# Side-chain replacements in a nanobody against a DUF5655 protein

The target is a DUF5655 domain-containing protein from Actinomycetota.

Target sequence: MDRWTVEDALEDSRCGLAVHEAVLAALRTAGPVEVHPTRTQVAYRRRRAFAWLWWPGRWLRHPTADVVLTVSLGRVDDSPRWKEVVHPTRLHWVHHLEVSTAADVDAQVAAWLREAYDRAG

Starting nanobody, numbered sequentially rather than by an antibody scheme: EVQLAESGGGLVEPGGSLRLSCAASGRTSGIFIMGWGRQAPGKQRELVATISRAGFTDYVDSVKGRFTISRDNAKNTVYLQMNSLKPEDTAVYYCNAVYLDSRLRMLESWGQGTQVTVSS

Co-folded model of the target and the binder:
Amino acid sequence: MDRWTVEDALEDSRCGLAVHEAVLAALRTAGPVEVHPTRTQVAYRRRRAFAWLWWPGRWLRHPTADVVLTVSLGRVDDSPRWKEVVHPTRLHWVHHLEVSTAADVDAQVAAWLREAYDRAG
Amino acid sequence: EVQLAESGGGLVEPGGSLRLSCAASGRTSGIFIMGWGRQAPGKQRELVATISRAGFTDYVDSVKGRFTISRDNAKNTVYLQMNSLKPEDTAVYYCNAVYLDSRLRMLESWGQGTQVTVSS
Repeated sequence: MDRWTVEDALEDSRCGLAVHEAVLAALRTAGPVEVHPTRTQVAYRRRRAFAWLWWPGRWLRHPTADVVLTVSLGRVDDSPRWKEVVHPTRLHWVHHLEVSTAADVDAQVAAWLREAYDRAG
Repeated sequence: EVQLAESGGGLVEPGGSLRLSCAASGRTSGIFIMGWGRQAPGKQRELVATISRAGFTDYVDSVKGRFTISRDNAKNTVYLQMNSLKPEDTAVYYCNAVYLDSRLRMLESWGQGTQVTVSS
């Protein structure tokens, strides 16, 4: 069984645990979500993972944000809030959002999370 | 999977320069961070330079101003230009990539390494 906790994945961040709670709150009305922490990230899943929360300081010496929330959509969203968009597979565009506080998980982010959630079911 | 192949290491005098190259192959469309780490004898591996797919760079303080990371996304290749080399830069240099695979798992790959020796 999984021996990693959400705390293990995010303990080096300042706000990662609070952001994690905000993500769960944003998804509360969407339905059941599985939370799968690893050593390096927290994955949010239905039949597959659709969002991830991770600490960029593991790979960057001077990260510009405390944590990154990555959201898989079936389209490119052109909001200027996305730091980067990556197209790992034909049907998935993953969008990296830099997050500095839990308040950054606002209504717009909740809508993106809900879109990703609905598509993952 | 992503496979990484380094080249460009060698022996150089202090004050000299080297350029390292790293070619990524496999499922490279999901790569969002590439970088270089190094491991000196008896020490732990440390990341020294990283670059995002969009071109944002980051360096450890000890190499800032001397090393420049760049990438060619069309070739899936990252470069490390190392100038003003010091004996302290002697290490095996490893290419690094962080990526999402076809199942959207966040993974990390390291290359086999290339030796850089700054002789005294």

None of these binders has been made or assayed; every structure and outcome is a computed prediction.

(1) The first candidate combines I33→W in CDR1, Y59→Q in CDR2 and M106→Q in CDR3, and is predicted to bind worse than the start. Originally, M106 rests against target Q41, W54 and W59, I33 grazes the same tryptophans, and the Y59 backbone hydrogen-bonds to target H62. Polar glutamine may suit the aromatic surface less well than methionine, but the candidate has no reliable model, so the cause is uncertain. The start remains the working design.

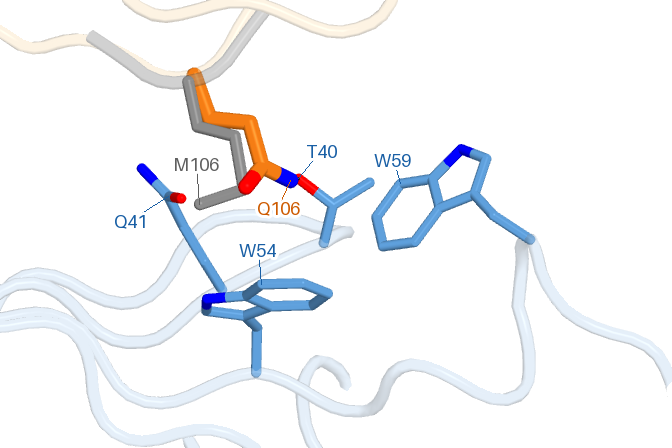
M106→Q beside target T40, Q41, W54 and W59, with the old side chain gray, the new one orange and target residues blue. Only one of the repeated predictions is pictured each time, with dashes for its possible hydrogen bonds; the text counts only contacts that most of the models share.

(2) Together, F32→L in CDR1 and F56→L and D58→E in CDR2 are predicted to weaken binding. Beforehand, F32 lies against target W54 and H96, F56 meets target K83, and D58 hydrogen-bonds to target R61 and H62. Although each replacement is chemically conservative, the candidate cannot be placed confidently on the target, and it is dropped.

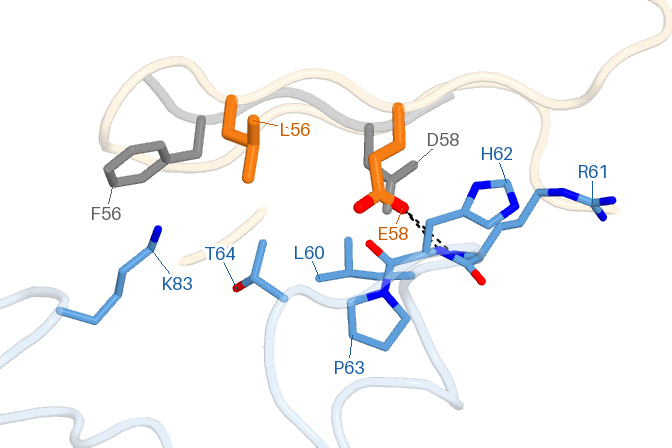
D58→E and F56→L, with target L60 through T64 and K83.

(3) The CDR3 replacement D101→L has a negative predicted effect. D101 only brushes target T89, and no dependable structure emerges for the leucine variant, so the contacts do not explain the result. Aspartate stays.

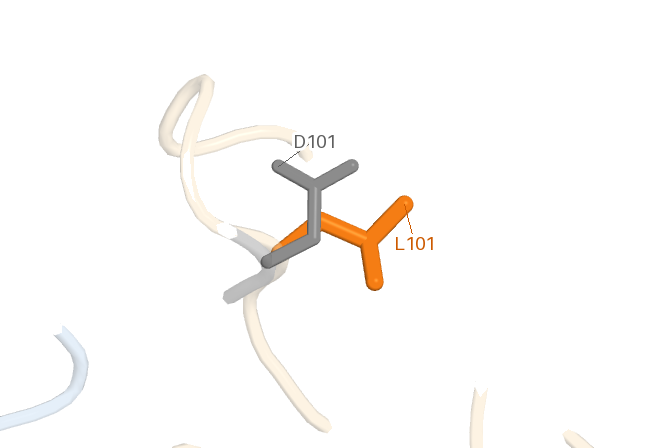
D101→L, with no target residue near enough to draw.

(4) With S52→T, R53→L and A54→S in CDR2, the nanobody is predicted to bind far more tightly. These positions all face target E84. T52 preserves the serine's hydrogen bond to it, L53 makes a backbone hydrogen bond where arginine hardly made contact, and S54 adds a hydrogen bond to the alanine's backbone bond and packing. A better arrangement of donors around the carboxylate is a plausible reason, though no single replacement can be credited. This becomes the working design.

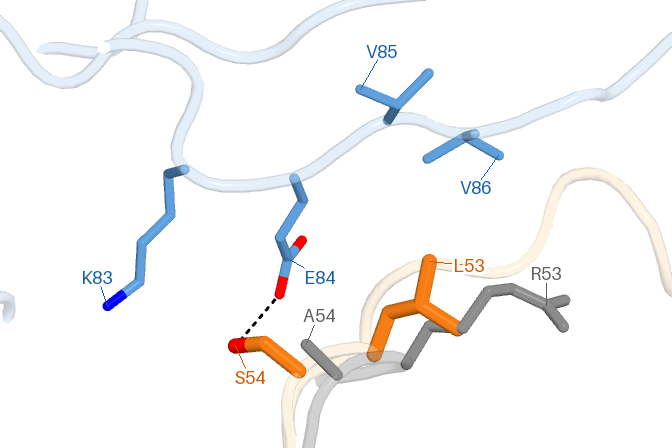
A54→S and R53→L beside target K83, E84, V85 and V86.

(5) V98→L in CDR3 is predicted to strengthen binding greatly. Valine touches target W59, whereas leucine, one carbon longer, also reaches target W54. Fuller nonpolar packing against these indole rings apparently outweighs a lost hydrogen bond between the binder's L104 backbone and target W52. L98 is carried forward.

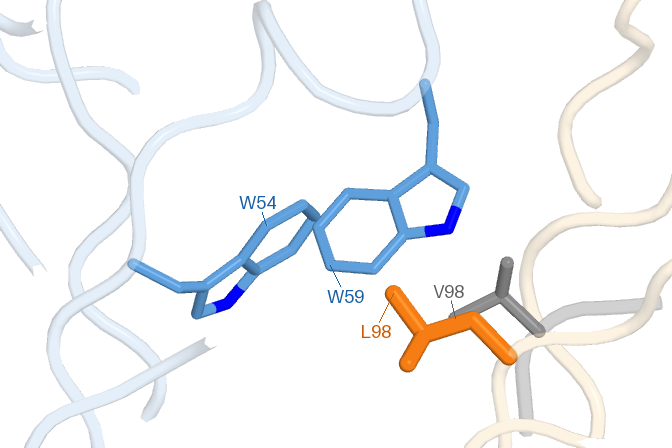
V98→L with target W54 and W59.

(6) The candidate carrying F56→S in CDR2 with N96→F and L100→F in CDR3 is superior by the score. S56 gives up the phenylalanine's packing, by now against target L60 and T64. F96 settles against target W59, which asparagine scarcely reached. F100 keeps the leucine's contacts with target W52, P88 and V94 and extends to target T70 and H96. The added aromatic packing probably more than repays the loss, and all three replacements enter the working design.

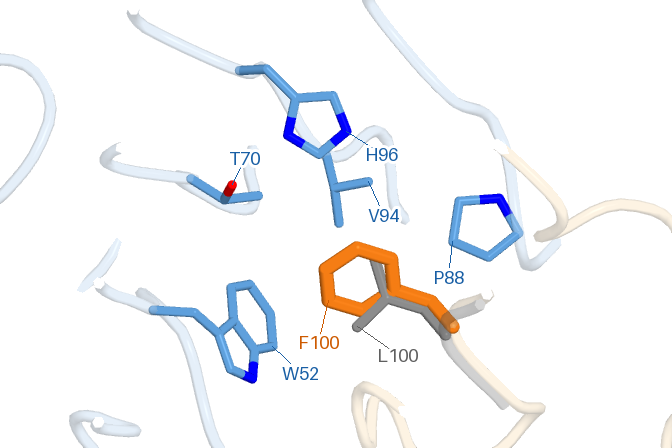
L100→F among target W52, T70, P88, V94 and H96.

(7) L53→R, S56→F and the CDR3 replacement R105→S leave predicted binding essentially unchanged. Like leucine, R53 contacts target E84 and V86 and bonds to E84 through its backbone, so that bond does not require leucine. F56 regains target L60 and T64, while position 105 has no lasting contact either way. The working design is retained.

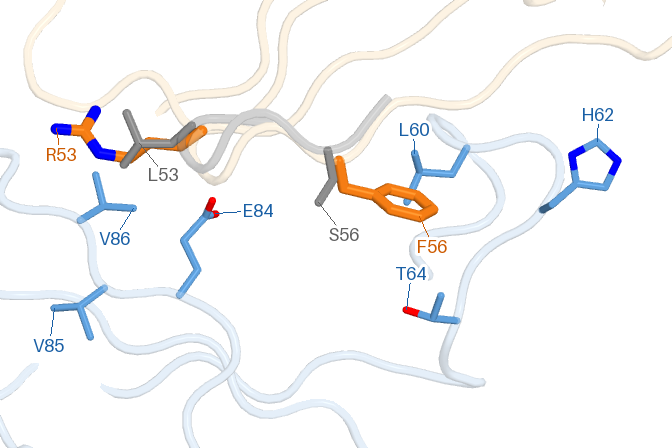
L53→R and S56→F, with target L60, H62, T64 and E84 through V86.

(8) After S54→D, L104→F and M106→V, the nanobody is predicted to bind much more weakly. In the working design, the S54 backbone bonds to target E84, L104 in CDR3 lies against target W52 and H92, and M106 spans target Q41, W54 and W59. Aspartate could repel the glutamate, and valine lacks methionine's reach, but without a trustworthy model these remain conjectures. The candidate is discarded.

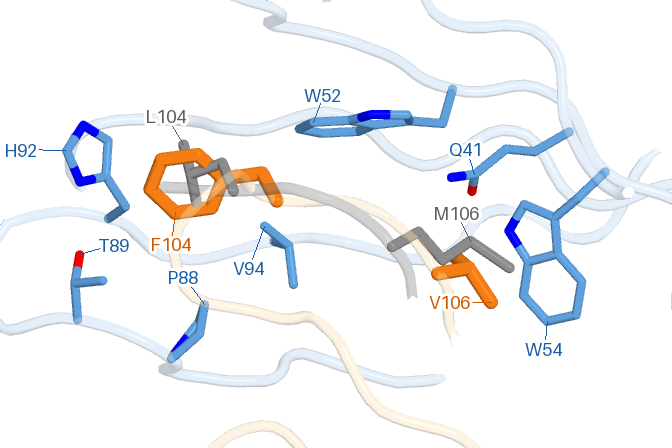
L104→F and M106→V near target Q41, W52, W54 and H92.

(9) For F32→W, S54→A and L98→F, the predicted effect is strongly negative. W32 keeps the phenylalanine's contacts and adds a hydrogen bond to target E84, A54 retains its backbone bond, and F98 touches target W54 as well as W59. Elsewhere, binder T50 loses its hold on target W59 and L60. The larger rings may displace neighboring parts of the interface, since the local contacts alone do not explain the decline. None is kept.

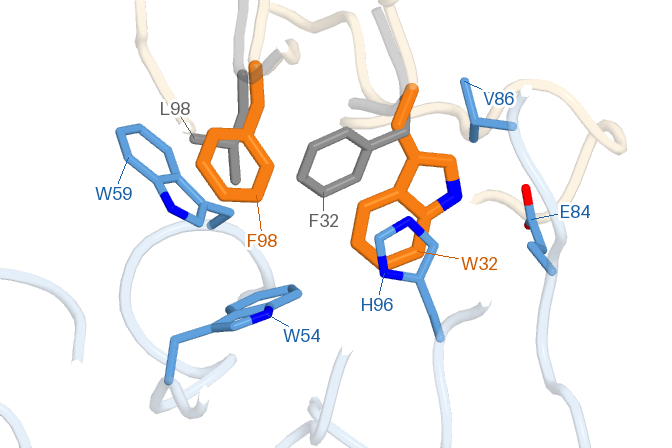
F32→W and L98→F with target W54, W59, E84, V86 and H96.

(10) A candidate with F32→Q, T50→F and D58→I is far inferior by the score. Q32 hydrogen-bonds to target H96 but leaves target W54. In CDR2, F50 meets target P56 and L60 but lacks the hydroxyl for threonine's bond to the target W59 backbone. I58 touches only target L60, forfeiting the aspartate's hydrogen bonds to target R61 and H62. Nonpolar bulk seems a poor substitute for these bonds, and the working design stands.

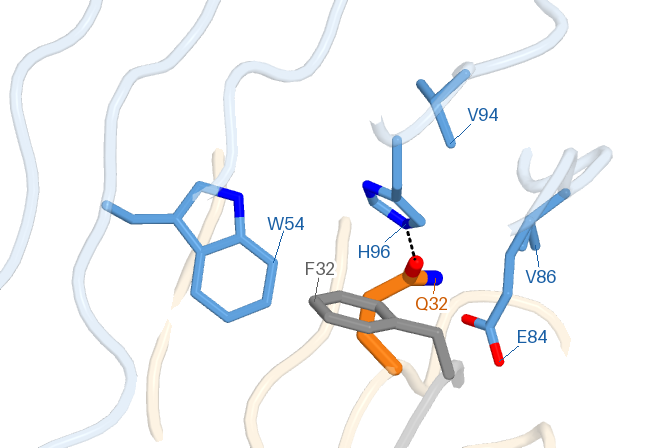
F32→Q beside target W54, E84, V86, V94 and H96.

(11) On its own, F32→N is predicted to weaken binding. Asparagine stays against target V86 and H96 and hydrogen-bonds to the histidine, but loses target W54. The new polar bond apparently cannot compensate for removing the phenyl ring, so F32 is kept.

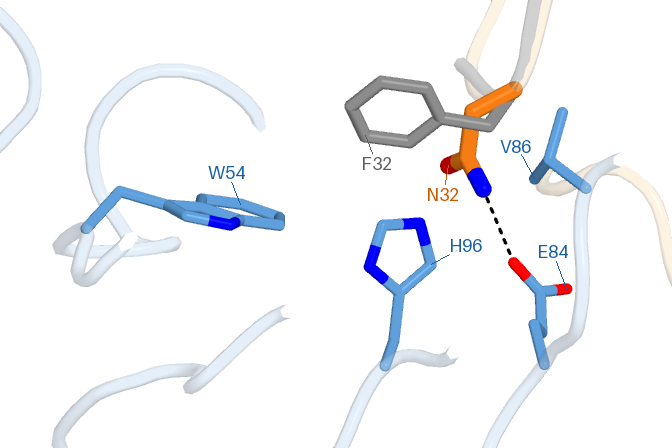
F32→N with target W54, E84, V86 and H96.

(12) The reversions F96→N and F100→L, joined by M106→F, give a candidate predicted to bind worse. N96 nearly loses touch with target W59, and L100 no longer reaches target T70 or H96. F106 exchanges target W59 for W52 and loses the backbone hydrogen bond to target Q41. This fits a benefit from rings at binder positions 96 and 100, although M106→F may share responsibility. The candidate is set aside.

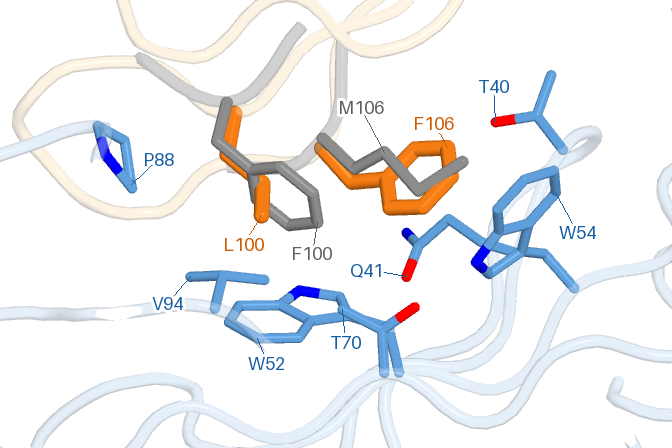
F100→L and M106→F near target Q41, W52, W54, T70, P88 and V94.

(13) Y59→R, F100→V and E108→D are predicted to weaken binding sharply. R59 loses the backbone bond to target H62, and V100 retains only target P88 and V94. In CDR3, E108 forms a salt bridge with target R39 and a hydrogen bond with target W59; aspartate, equally charged but shorter, makes neither. Insufficient reach is a likely contributor at both CDR3 positions. The working design is unchanged.

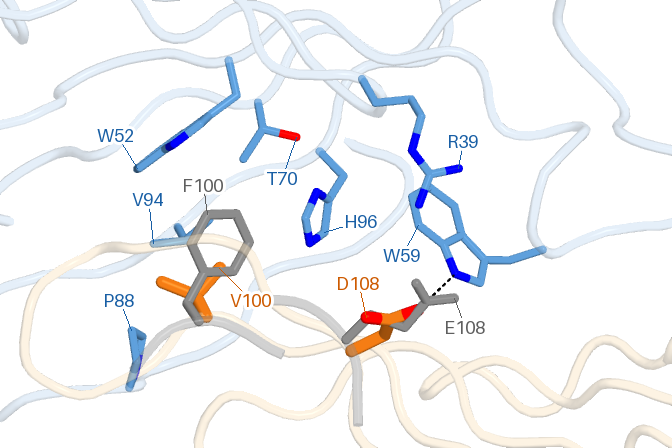
F100→V and E108→D with target R39, W52, W59, T70, P88, V94 and H96.

(14) Tried alone, F32→L is inferior by the score. Leucine preserves the contacts with target W54, V86 and H96 and adds target E84, so its partners offer no clear explanation. A flat ring may fit against tryptophan and histidine better than a branched chain does. F32 remains.

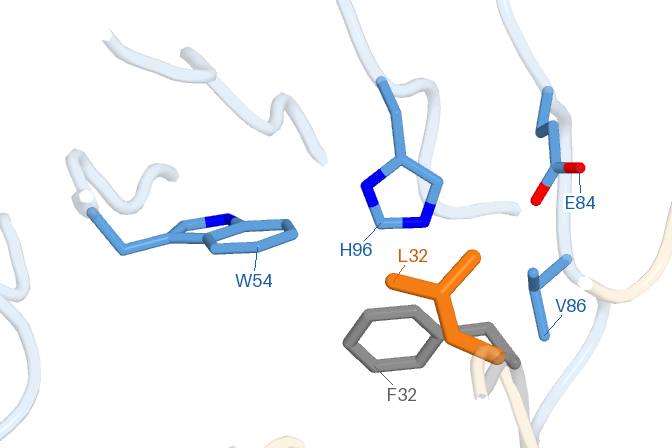
F32→L beside target W54, E84, V86 and H96.

(15) With D58→E alone, the nanobody is predicted to bind more weakly. Glutamate still bonds to the backbone of target R61 and H62 but loses the aspartate's further bond to H62. Binder T50 and Y59 also lose their hydrogen bonds to the target. The extra methylene probably disturbs a closely spaced network, and D58 is retained.

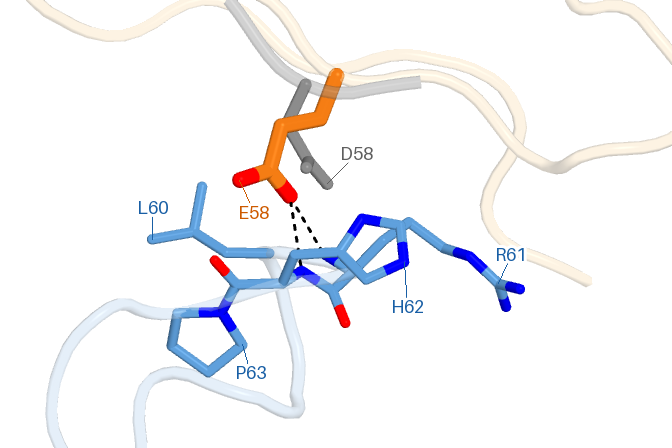
D58→E with target L60, R61, H62 and P63.

(16) The combination of F32→N, D58→W and F100→I is predicted to bind far worse. N32 hydrogen-bonds to target E84 and H96 but leaves target W54 and V86. W58 merely leans on target R61, without the aspartate's hydrogen bonds, and I100 keeps only target P88 and V94. Losses in several regions probably add up, and the candidate is rejected.

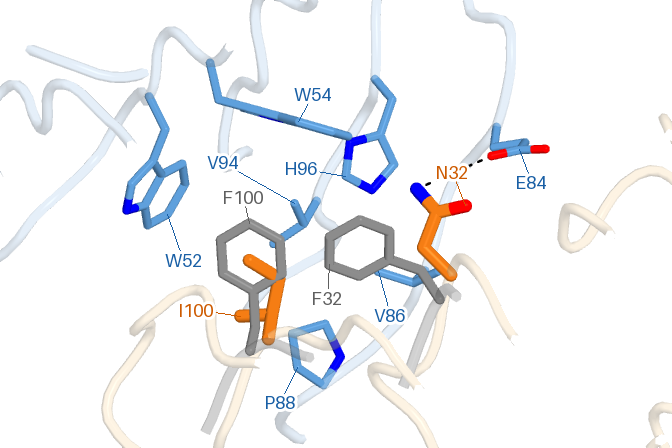
F100→I and F32→N among target W52, W54, E84, V86, P88, V94 and H96.

The best design overall is candidate 6, carrying S52→T, R53→L, A54→S, F56→S, N96→F, V98→L and L100→F. Its interface is modelled with confidence, and it is predicted to bind far more tightly than the start.

Final sequence: EVQLAESGGGLVEPGGSLRLSCAASGRTSGIFIMGWGRQAPGKQRELVATITLSGSTDYVDSVKGRFTISRDNAKNTVYLQMNSLKPEDTAVYYCFALYFDSRLRMLESWGQGTQVTVSS

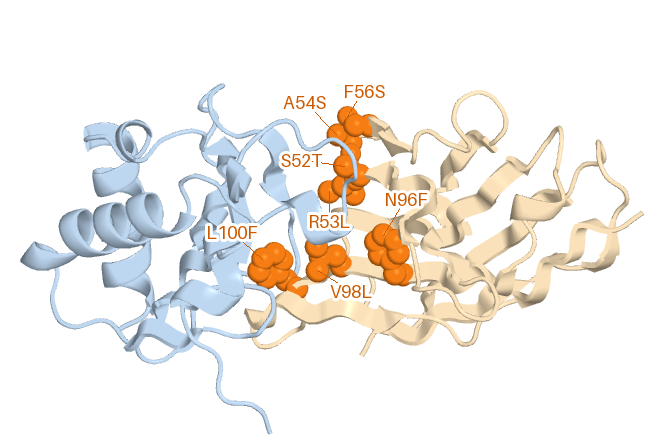
The final complex, with the target pale blue, the binder pale orange and side chains that differ from the start as orange spheres.

Against this target, the predictions favor well-fitted nonpolar side chains over its W52, W54 and W59 and the nearby strand residues. On the binder, the clearest cases are leucine over valine at 98 and phenylalanine over leucine or asparagine at 32. Phenylalanines at 96 and 100 and methionine at 106 also appear favored, though only from combined replacements.

The predictions also favor polar groups of suitable length: backbone and hydroxyl donors at binder positions 52 to 54 for target E84, aspartate at 58 for target R61 and H62, and probably glutamate at 108 for target R39 and W59. They argue against lengthening D58 or making it nonpolar, shrinking F100, and replacing D101 with leucine. More tentatively, they disfavor a negative charge beside target E84 and larger rings at binder positions 32 and 98, even where those rings add contacts.